Changing a nanobody against bacterial nicotinate-nucleotide adenylyltransferase

The starting design is a 124-residue nanobody that rests all three CDR loops on bacterial nicotinate-nucleotide adenylyltransferase. Every structure and binding effect described here is computed, not measured.

Target: MKVGLYFGSFNPIHIGHLIIANHIAEYSDLDQVWFVVTPHNPFKKKSSLLDNYQRLEMVYRATKDYQRLQPSNIEFNLPQPNYTVNTLVHLQEKYPNYEFALIMEKTT

Starting nanobody: QVQLVESGGGLVQAGGSLKVSCAASGRSPNLVVMAWFRQAPGKEREFVSGINLFDSAKYADSVKGRFTISRDNTKNTVSLQMDSLKPEDTAVYYCAADLIYRRNFGNEDFYDYWGQGTQVTVSS

The two are predicted to dock like this:
Amino acid sequence: MKVGLYFGSFNPIHIGHLIIANHIAEYSDLDQVWFVVTPHNPFKKKSSLLDNYQRLEMVYRATKDYQRLQPSNIEFNLPQPNYTVNTLVHLQEKYPNYEFALIMEKTT
Amino acid sequence: QVQLVESGGGLVQAGGSLKVSCAASGRSPNLVVMAWFRQAPGKEREFVSGINLFDSAKYADSVKGRFTISRDNTKNTVSLQMDSLKPEDTAVYYCAADLIYRRNFGNEDFYDYWGQGTQVTVSS
Repeated sequence: MKVGLYFGSFNPIHIGHLIIANHIAEYSDLDQVWFVVTPHNPFKKKSSLLDNYQRLEMVYRATKDYQRLQPSNIEFNLPQPNYTVNTLVHLQEKYPNYEFALIMEKTT
Repeated sequence: QVQLVESGGGLVQAGGSLKVSCAASGRSPNLVVMAWFRQAPGKEREFVSGINLFDSAKYADSVKGRFTISRDNTKNTVSLQMDSLKPEDTAVYYCAADLIYRRNFGNEDFYDYWGQGTQVTVSS
């Protein structure tokens, strides 16, 4: 299985995210696109920032009818800060038969 | 460490009903996926039902329409209401859980946490 990883805070997910992910899923060799929800930075406080599970739920509800799109909370229980390379190592350990590709890297 | 404890198993007549429950003991993180598997003597363990944190549920074809899964997110508890029970439903029922979201509930290799099982016996 080939999985594309779309990292972001998704606070919240919006139609632009869905258009990009669905296009990549349809016109690439990827079997799935995972919206990897970046967990809250404990040192960053904003009144508009949804908690981790609220953002995960919104991604779930936006993607549940798209067979090739889904949320991922794989970073929620990893030590912070969440570096992409550490997340990839963890994913490869958990899913040894999967191939992972980066679609977009988080900028923080 | 998550420890899962099943309860509510027992002996019931065919056509009867039974409810099994599973709870995480102690302090535990949010269990994003919770599921029931079962194993009859001499058979491989098979998926029965699963539910995610957002109340999306799935059922094996053999139990669809007869079993209902539900969860209480405040207590990290999952329950399986089993109606119209058949002798073929006789098995040890295992609770399974994971911290990671997934769409496919039926792959037992993806669950990190398992209970000890509770026996359900359906007599004819």

With each chain numbered sequentially, binder N30 (CDR1) and L53 (CDR2) lie against target Y53. Binder F54 covers target L56, E57 and Y60, and binder S56 hydrogen-bonds to that Y60. In CDR3, the L99 and Y101 backbones bond to target N73, I100 meets target I74 and K94, R103 bonds to target backbone, and F110 rests on target Y95. Each mutant alters the parent, the best nanobody so far.

1. Q: What comes of F to L at position 54 with D to R at position 98? A: The mutant is predicted to be very damaging, with no reliable placement. Leucine may cover the target helix less well than the ring, and arginine may repel target K94, which binder D98 grazed. Neither change is tested alone.

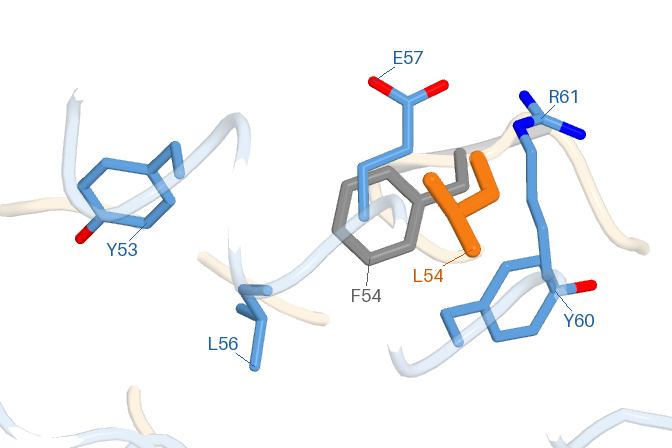
F to L at position 54, overlaid on the parent's pose near target L56, E57 and Y60, with the old side chain gray, the new orange and target residues blue. The close-ups each come from a single predicted structure, whose polar contacts are dashed; only those that persist from model to model count as bonds in the text.

2. Q: What about D to G at position 98? A: It is predicted to be tolerated, but is not kept. Aspartate only brushed target K94, and glycine makes no lasting contact, so probably little is lost. Elsewhere, binder R102 gains a hydrogen bond to target Y95, while binder R103 loses its bond to target Q67.

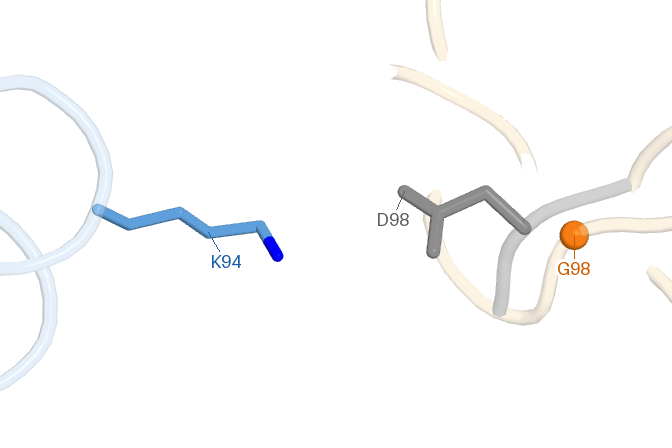
D to G at position 98, beside target K94.

3. Q: How does R to W at position 103 fare? A: The predicted effect is strongly negative. Arginine bonded to the backbone of target T63, Y66, Q67 and L69. The mutant's pose is uncertain, but a bulky, rigid indole plausibly cannot fit where the slender arginine reached.

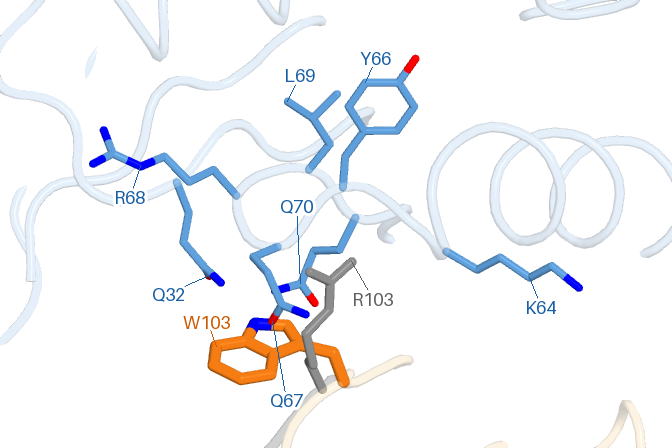
R to W at position 103, near target Y66, Q67, L69 and Q70.

4. Q: What follows L to K at position 99 with I to V at position 100? A: The score is about level, and the parent stays. Lysine keeps the backbone bond to target N73 and leans on target N77, while valine still meets target I74 and K94. These preserved contacts may explain the tolerance, although bonds to target Y60 and Q67 disappear.

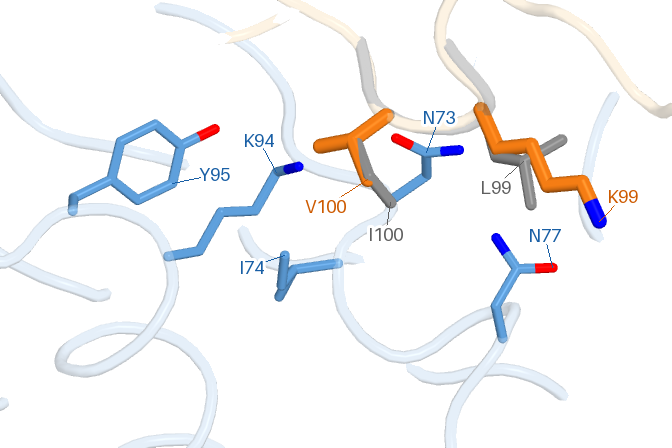
L to K at position 99 and I to V at position 100, near target N73, I74, N77 and K94.

5. Q: What does V to L at position 32 do? A: It is far inferior by the score, and no dependable pose emerges. This CDR1 valine hardly reaches target Y53 and N73, so its contacts do not explain the drop. A longer side chain might crowd the neighbouring loops.

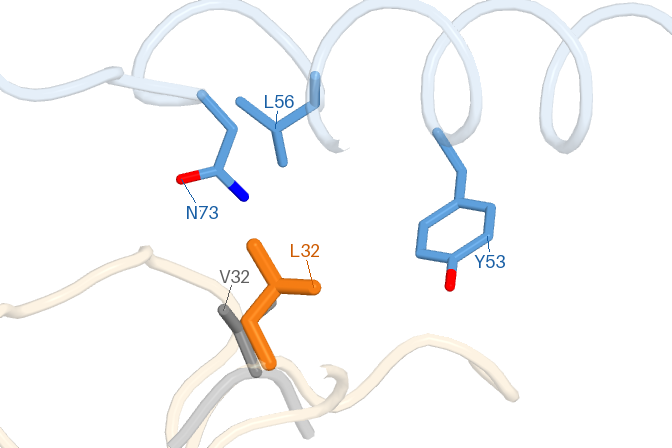
V to L at position 32, near target Y53, L56 and N73.

6. Q: And I to H at position 100 with R to Q at position 103? A: The predicted effect is neutral, and neither is kept. Histidine lies against target N73, I74 and K94. The shorter glutamine bonds only to the backbone of target L69 and still touches target Q70, suggesting that arginine's full network is not required.

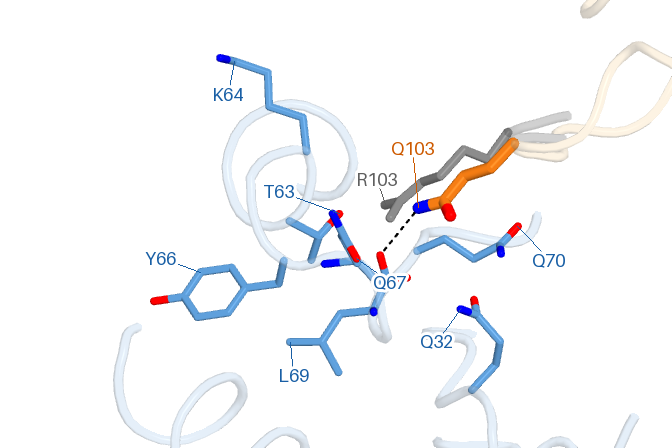
R to Q at position 103, near target Q67, L69 and Q70.

7. Q: What happens with I to D at position 100? A: It is predicted to be advantageous and becomes the parent. Aspartate retains contact with target I74 and K94 and adds a salt bridge to the lysine, the likely source of the gain. Binder R103 also shifts a backbone bond from target Q67 to K64.

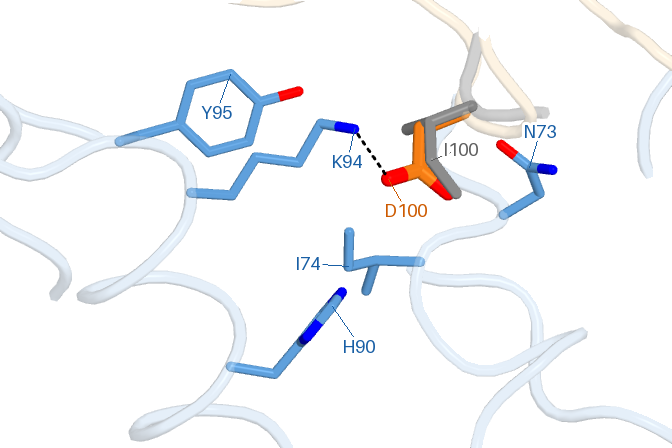
I to D at position 100, near target I74 and K94.

8. Q: How do Y to V at position 101 and R to N at position 103 fare? A: Together they are far inferior by the score. Valine keeps the backbone bond to target N73 and contact with P71, but trades target Y60 and Q70 for L56. Asparagine loses arginine's bonds, and binder D100 no longer nestles against target I74 and K94. Since glutamine was tolerated at 103, the missing ring is a suspect, though unproven.

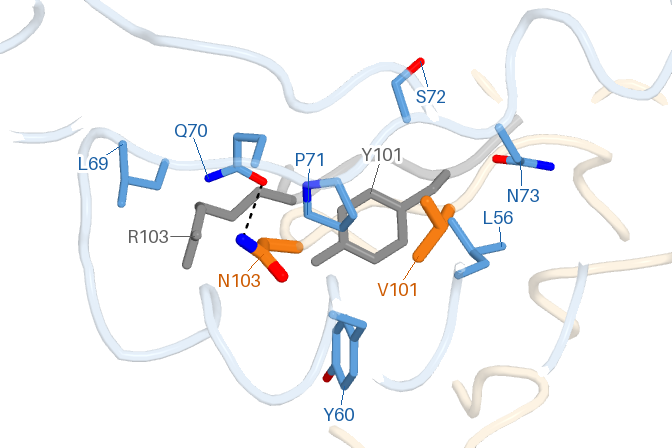
Y to V at position 101 and R to N at position 103, near target Y60, Q70 and P71.

9. Q: What of F to M at position 54 with S to H at position 56? A: The predicted effect is severely negative, leaving no trustworthy pose. Flexible methionine may poorly replace a flat ring against the target helix, or histidine may crowd target Y60, to which serine was hydrogen-bonded.

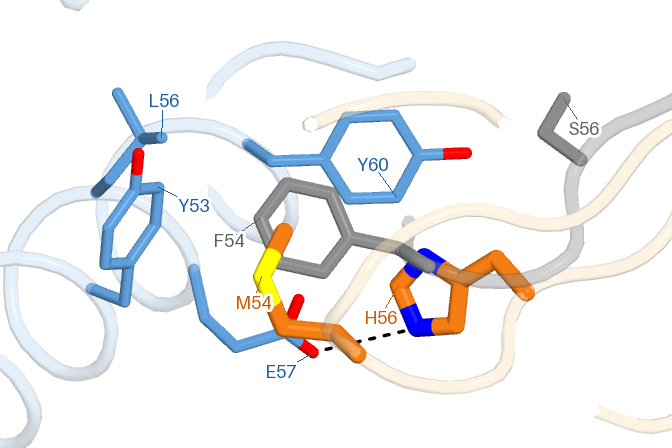
F to M at position 54 and S to H at position 56, near target L56, E57 and Y60.

10. Q: What does N to V at position 30 bring? A: It is predicted to be tolerated, without displacing the parent. Valine sits against target Y53 as asparagine did, so this contact apparently needs no polar group. Binder R103 also picks up contact with target Q70.

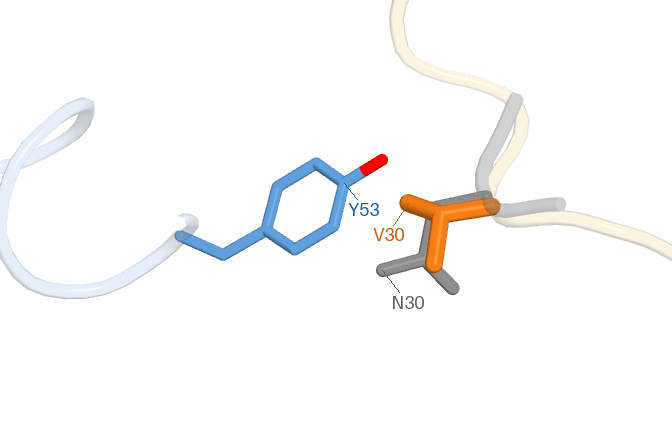
N to V at position 30, beside target Y53.

11. Q: And L to S at position 99? A: The score hardly moves, so the parent stays. Serine gives up contact with target N77 but keeps the bond to target N73, which uses the binder's backbone. New contacts from binder R102 to target Y95, and from the binder F110 backbone to target K94, may compensate.

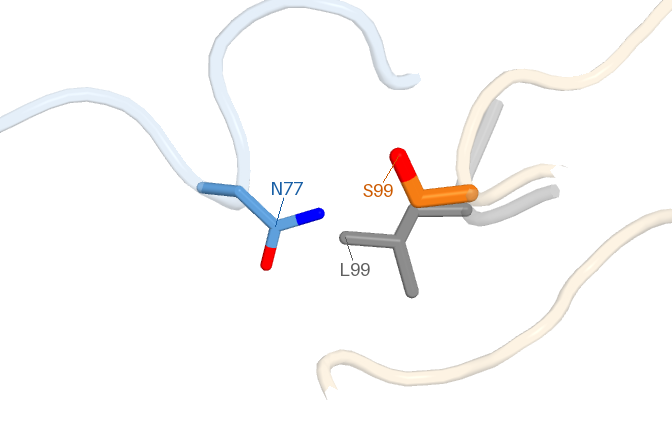
L to S at position 99, beside target N77.

12. Q: What results from N to V at position 30 with F to L at position 110? A: The pair is superior by the score, and both are carried forward. Valine still meets target Y53, and leucine replaces the ring against target Y95, while binder S56 loses its bond to target Y60. Valine alone was neutral, pointing to leucine or the combination, but the contacts do not show why.

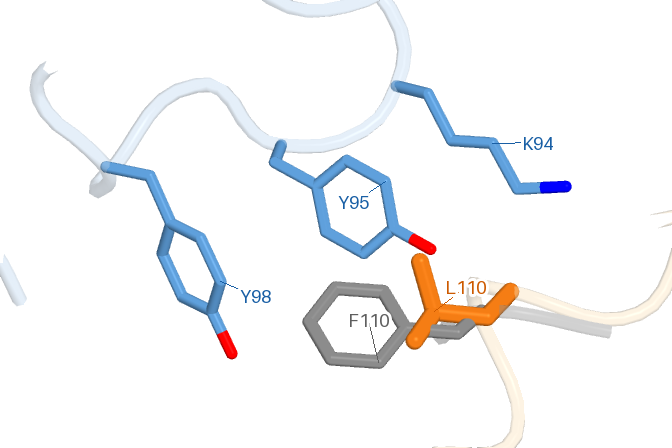
F to L at position 110, near target K94, Y95 and Y98.

13. Q: What about L to V at position 53 with F to A at position 54? A: This mutant is predicted to be highly damaging and cannot be placed with confidence. Both CDR2 side chains shrink, probably withdrawing hydrophobic surface from target Y53, L56, E57 and Y60. Their separate shares are unknown.

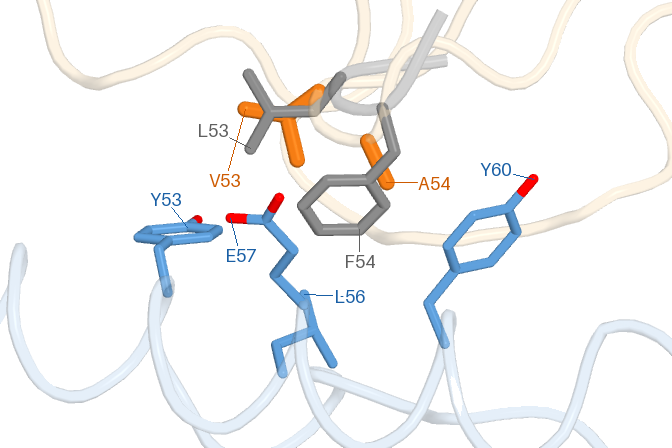
L to V at position 53 and F to A at position 54, near target Y53, L56, E57 and Y60.

14. Q: How do S to V at position 56 and Y to R at position 101 compare with the parent? A: They are far inferior by the score, with no settled pose. Serine only skimmed target Y60, whereas tyrosine spanned target Y60, Q70 and P71. Exchanging that ring for a flexible, charged chain seems the likelier cause, though valine may contribute.

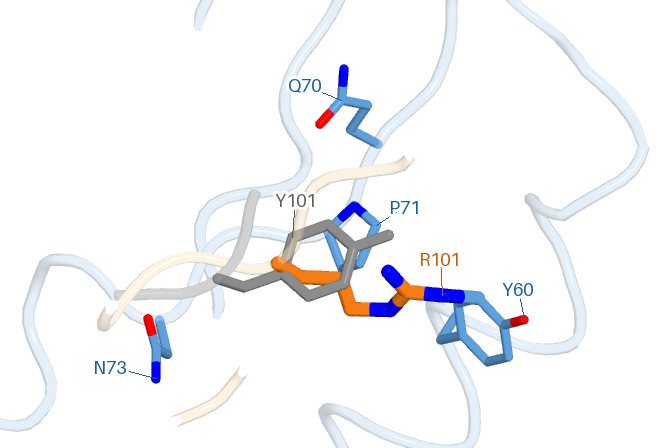
Y to R at position 101, near target Y60, Q70, P71 and N73.

15. Q: What follows S to G at position 56 with R to F at position 102? A: The predicted effect is positive, making this the parent. Phenylalanine only grazes target Q70 and Y95, but removes a positive charge near target K94. Glycine remains marginal to target Y60, which binder N52 now contacts. Reduced repulsion, closer CDR2 packing or both could be responsible.

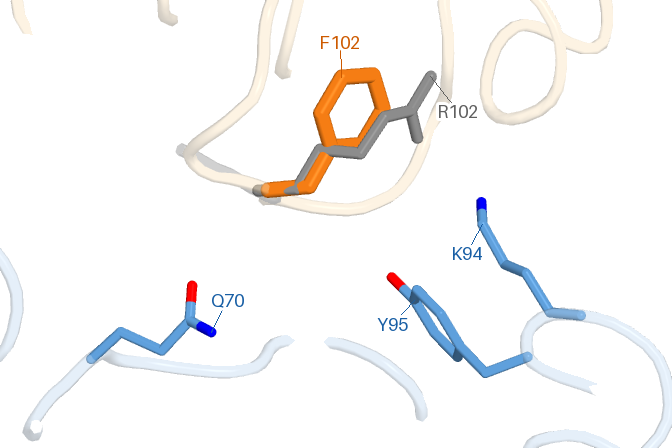
R to F at position 102, near target Q70, K94 and Y95.

16. Q: What comes of D to G at position 100 with R to P at position 103? A: The pair is predicted to be tolerated, but is not adopted. Glycine loses the salt bridge to target K94. Proline gives up arginine's bonds and rests on target Q70, which binder Y101 leaves. The contacts do not explain why these losses cost so little.

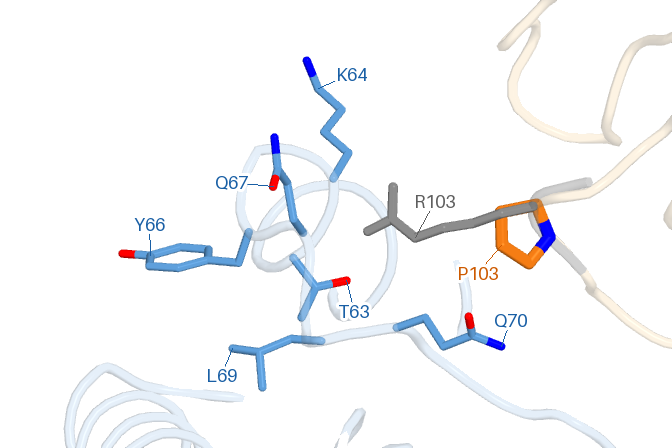
R to P at position 103, near target T63, K64, Y66, L69 and Q70.

17. Q: What does P to N at position 29 do? A: Its predicted effect is negligible, and the parent stays. Either residue just brushes target N77, suggesting a peripheral position. Binder R103 loses its bond to target K64 without evident cost.

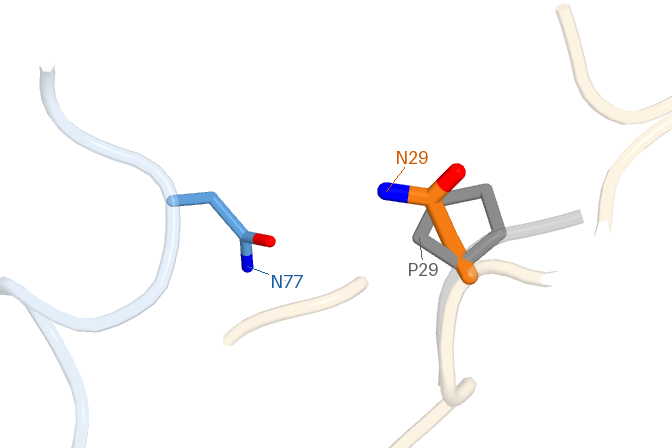
P to N at position 29, beside target N77.

The best design is mutant 15, far superior to the start by the score and with a confidently predicted interface. It carries V30, G56, D100, F102 and L110, and its unchanged D98 joins D100 in forming salt bridges with target K94.

Final nanobody: QVQLVESGGGLVQAGGSLKVSCAASGRSPVLVVMAWFRQAPGKEREFVSGINLFDGAKYADSVKGRFTISRDNTKNTVSLQMDSLKPEDTAVYYCAADLDYFRNFGNEDLYDYWGQGTQVTVSS

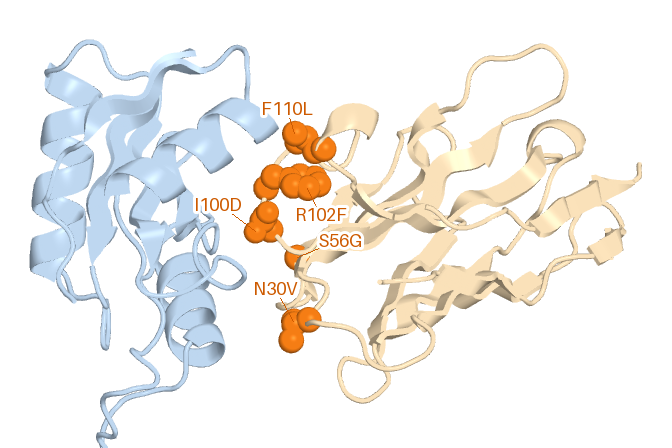
The whole final complex, with the target pale blue, the binder pale orange and side chains that differ from the start as orange spheres.

The predictions favor aromatic binder residues F54 and Y101 on the surface around target Y60. Every mutant replacing either fares far worse, though always alongside another change. They also favor acidic rather than basic side chains near target K94, and retain nonpolar ones at binder positions 30, 53 and 110 against target Y53 and Y95. Binder position 99 bonds to target N73 through its backbone and accepts varied side chains. Binder R103 bonds extensively, yet glutamine and proline are tolerated there in paired changes. The predictions argue against tryptophan at binder position 103, leucine at 32, and shrinking the CDR2 pair at 53 and 54.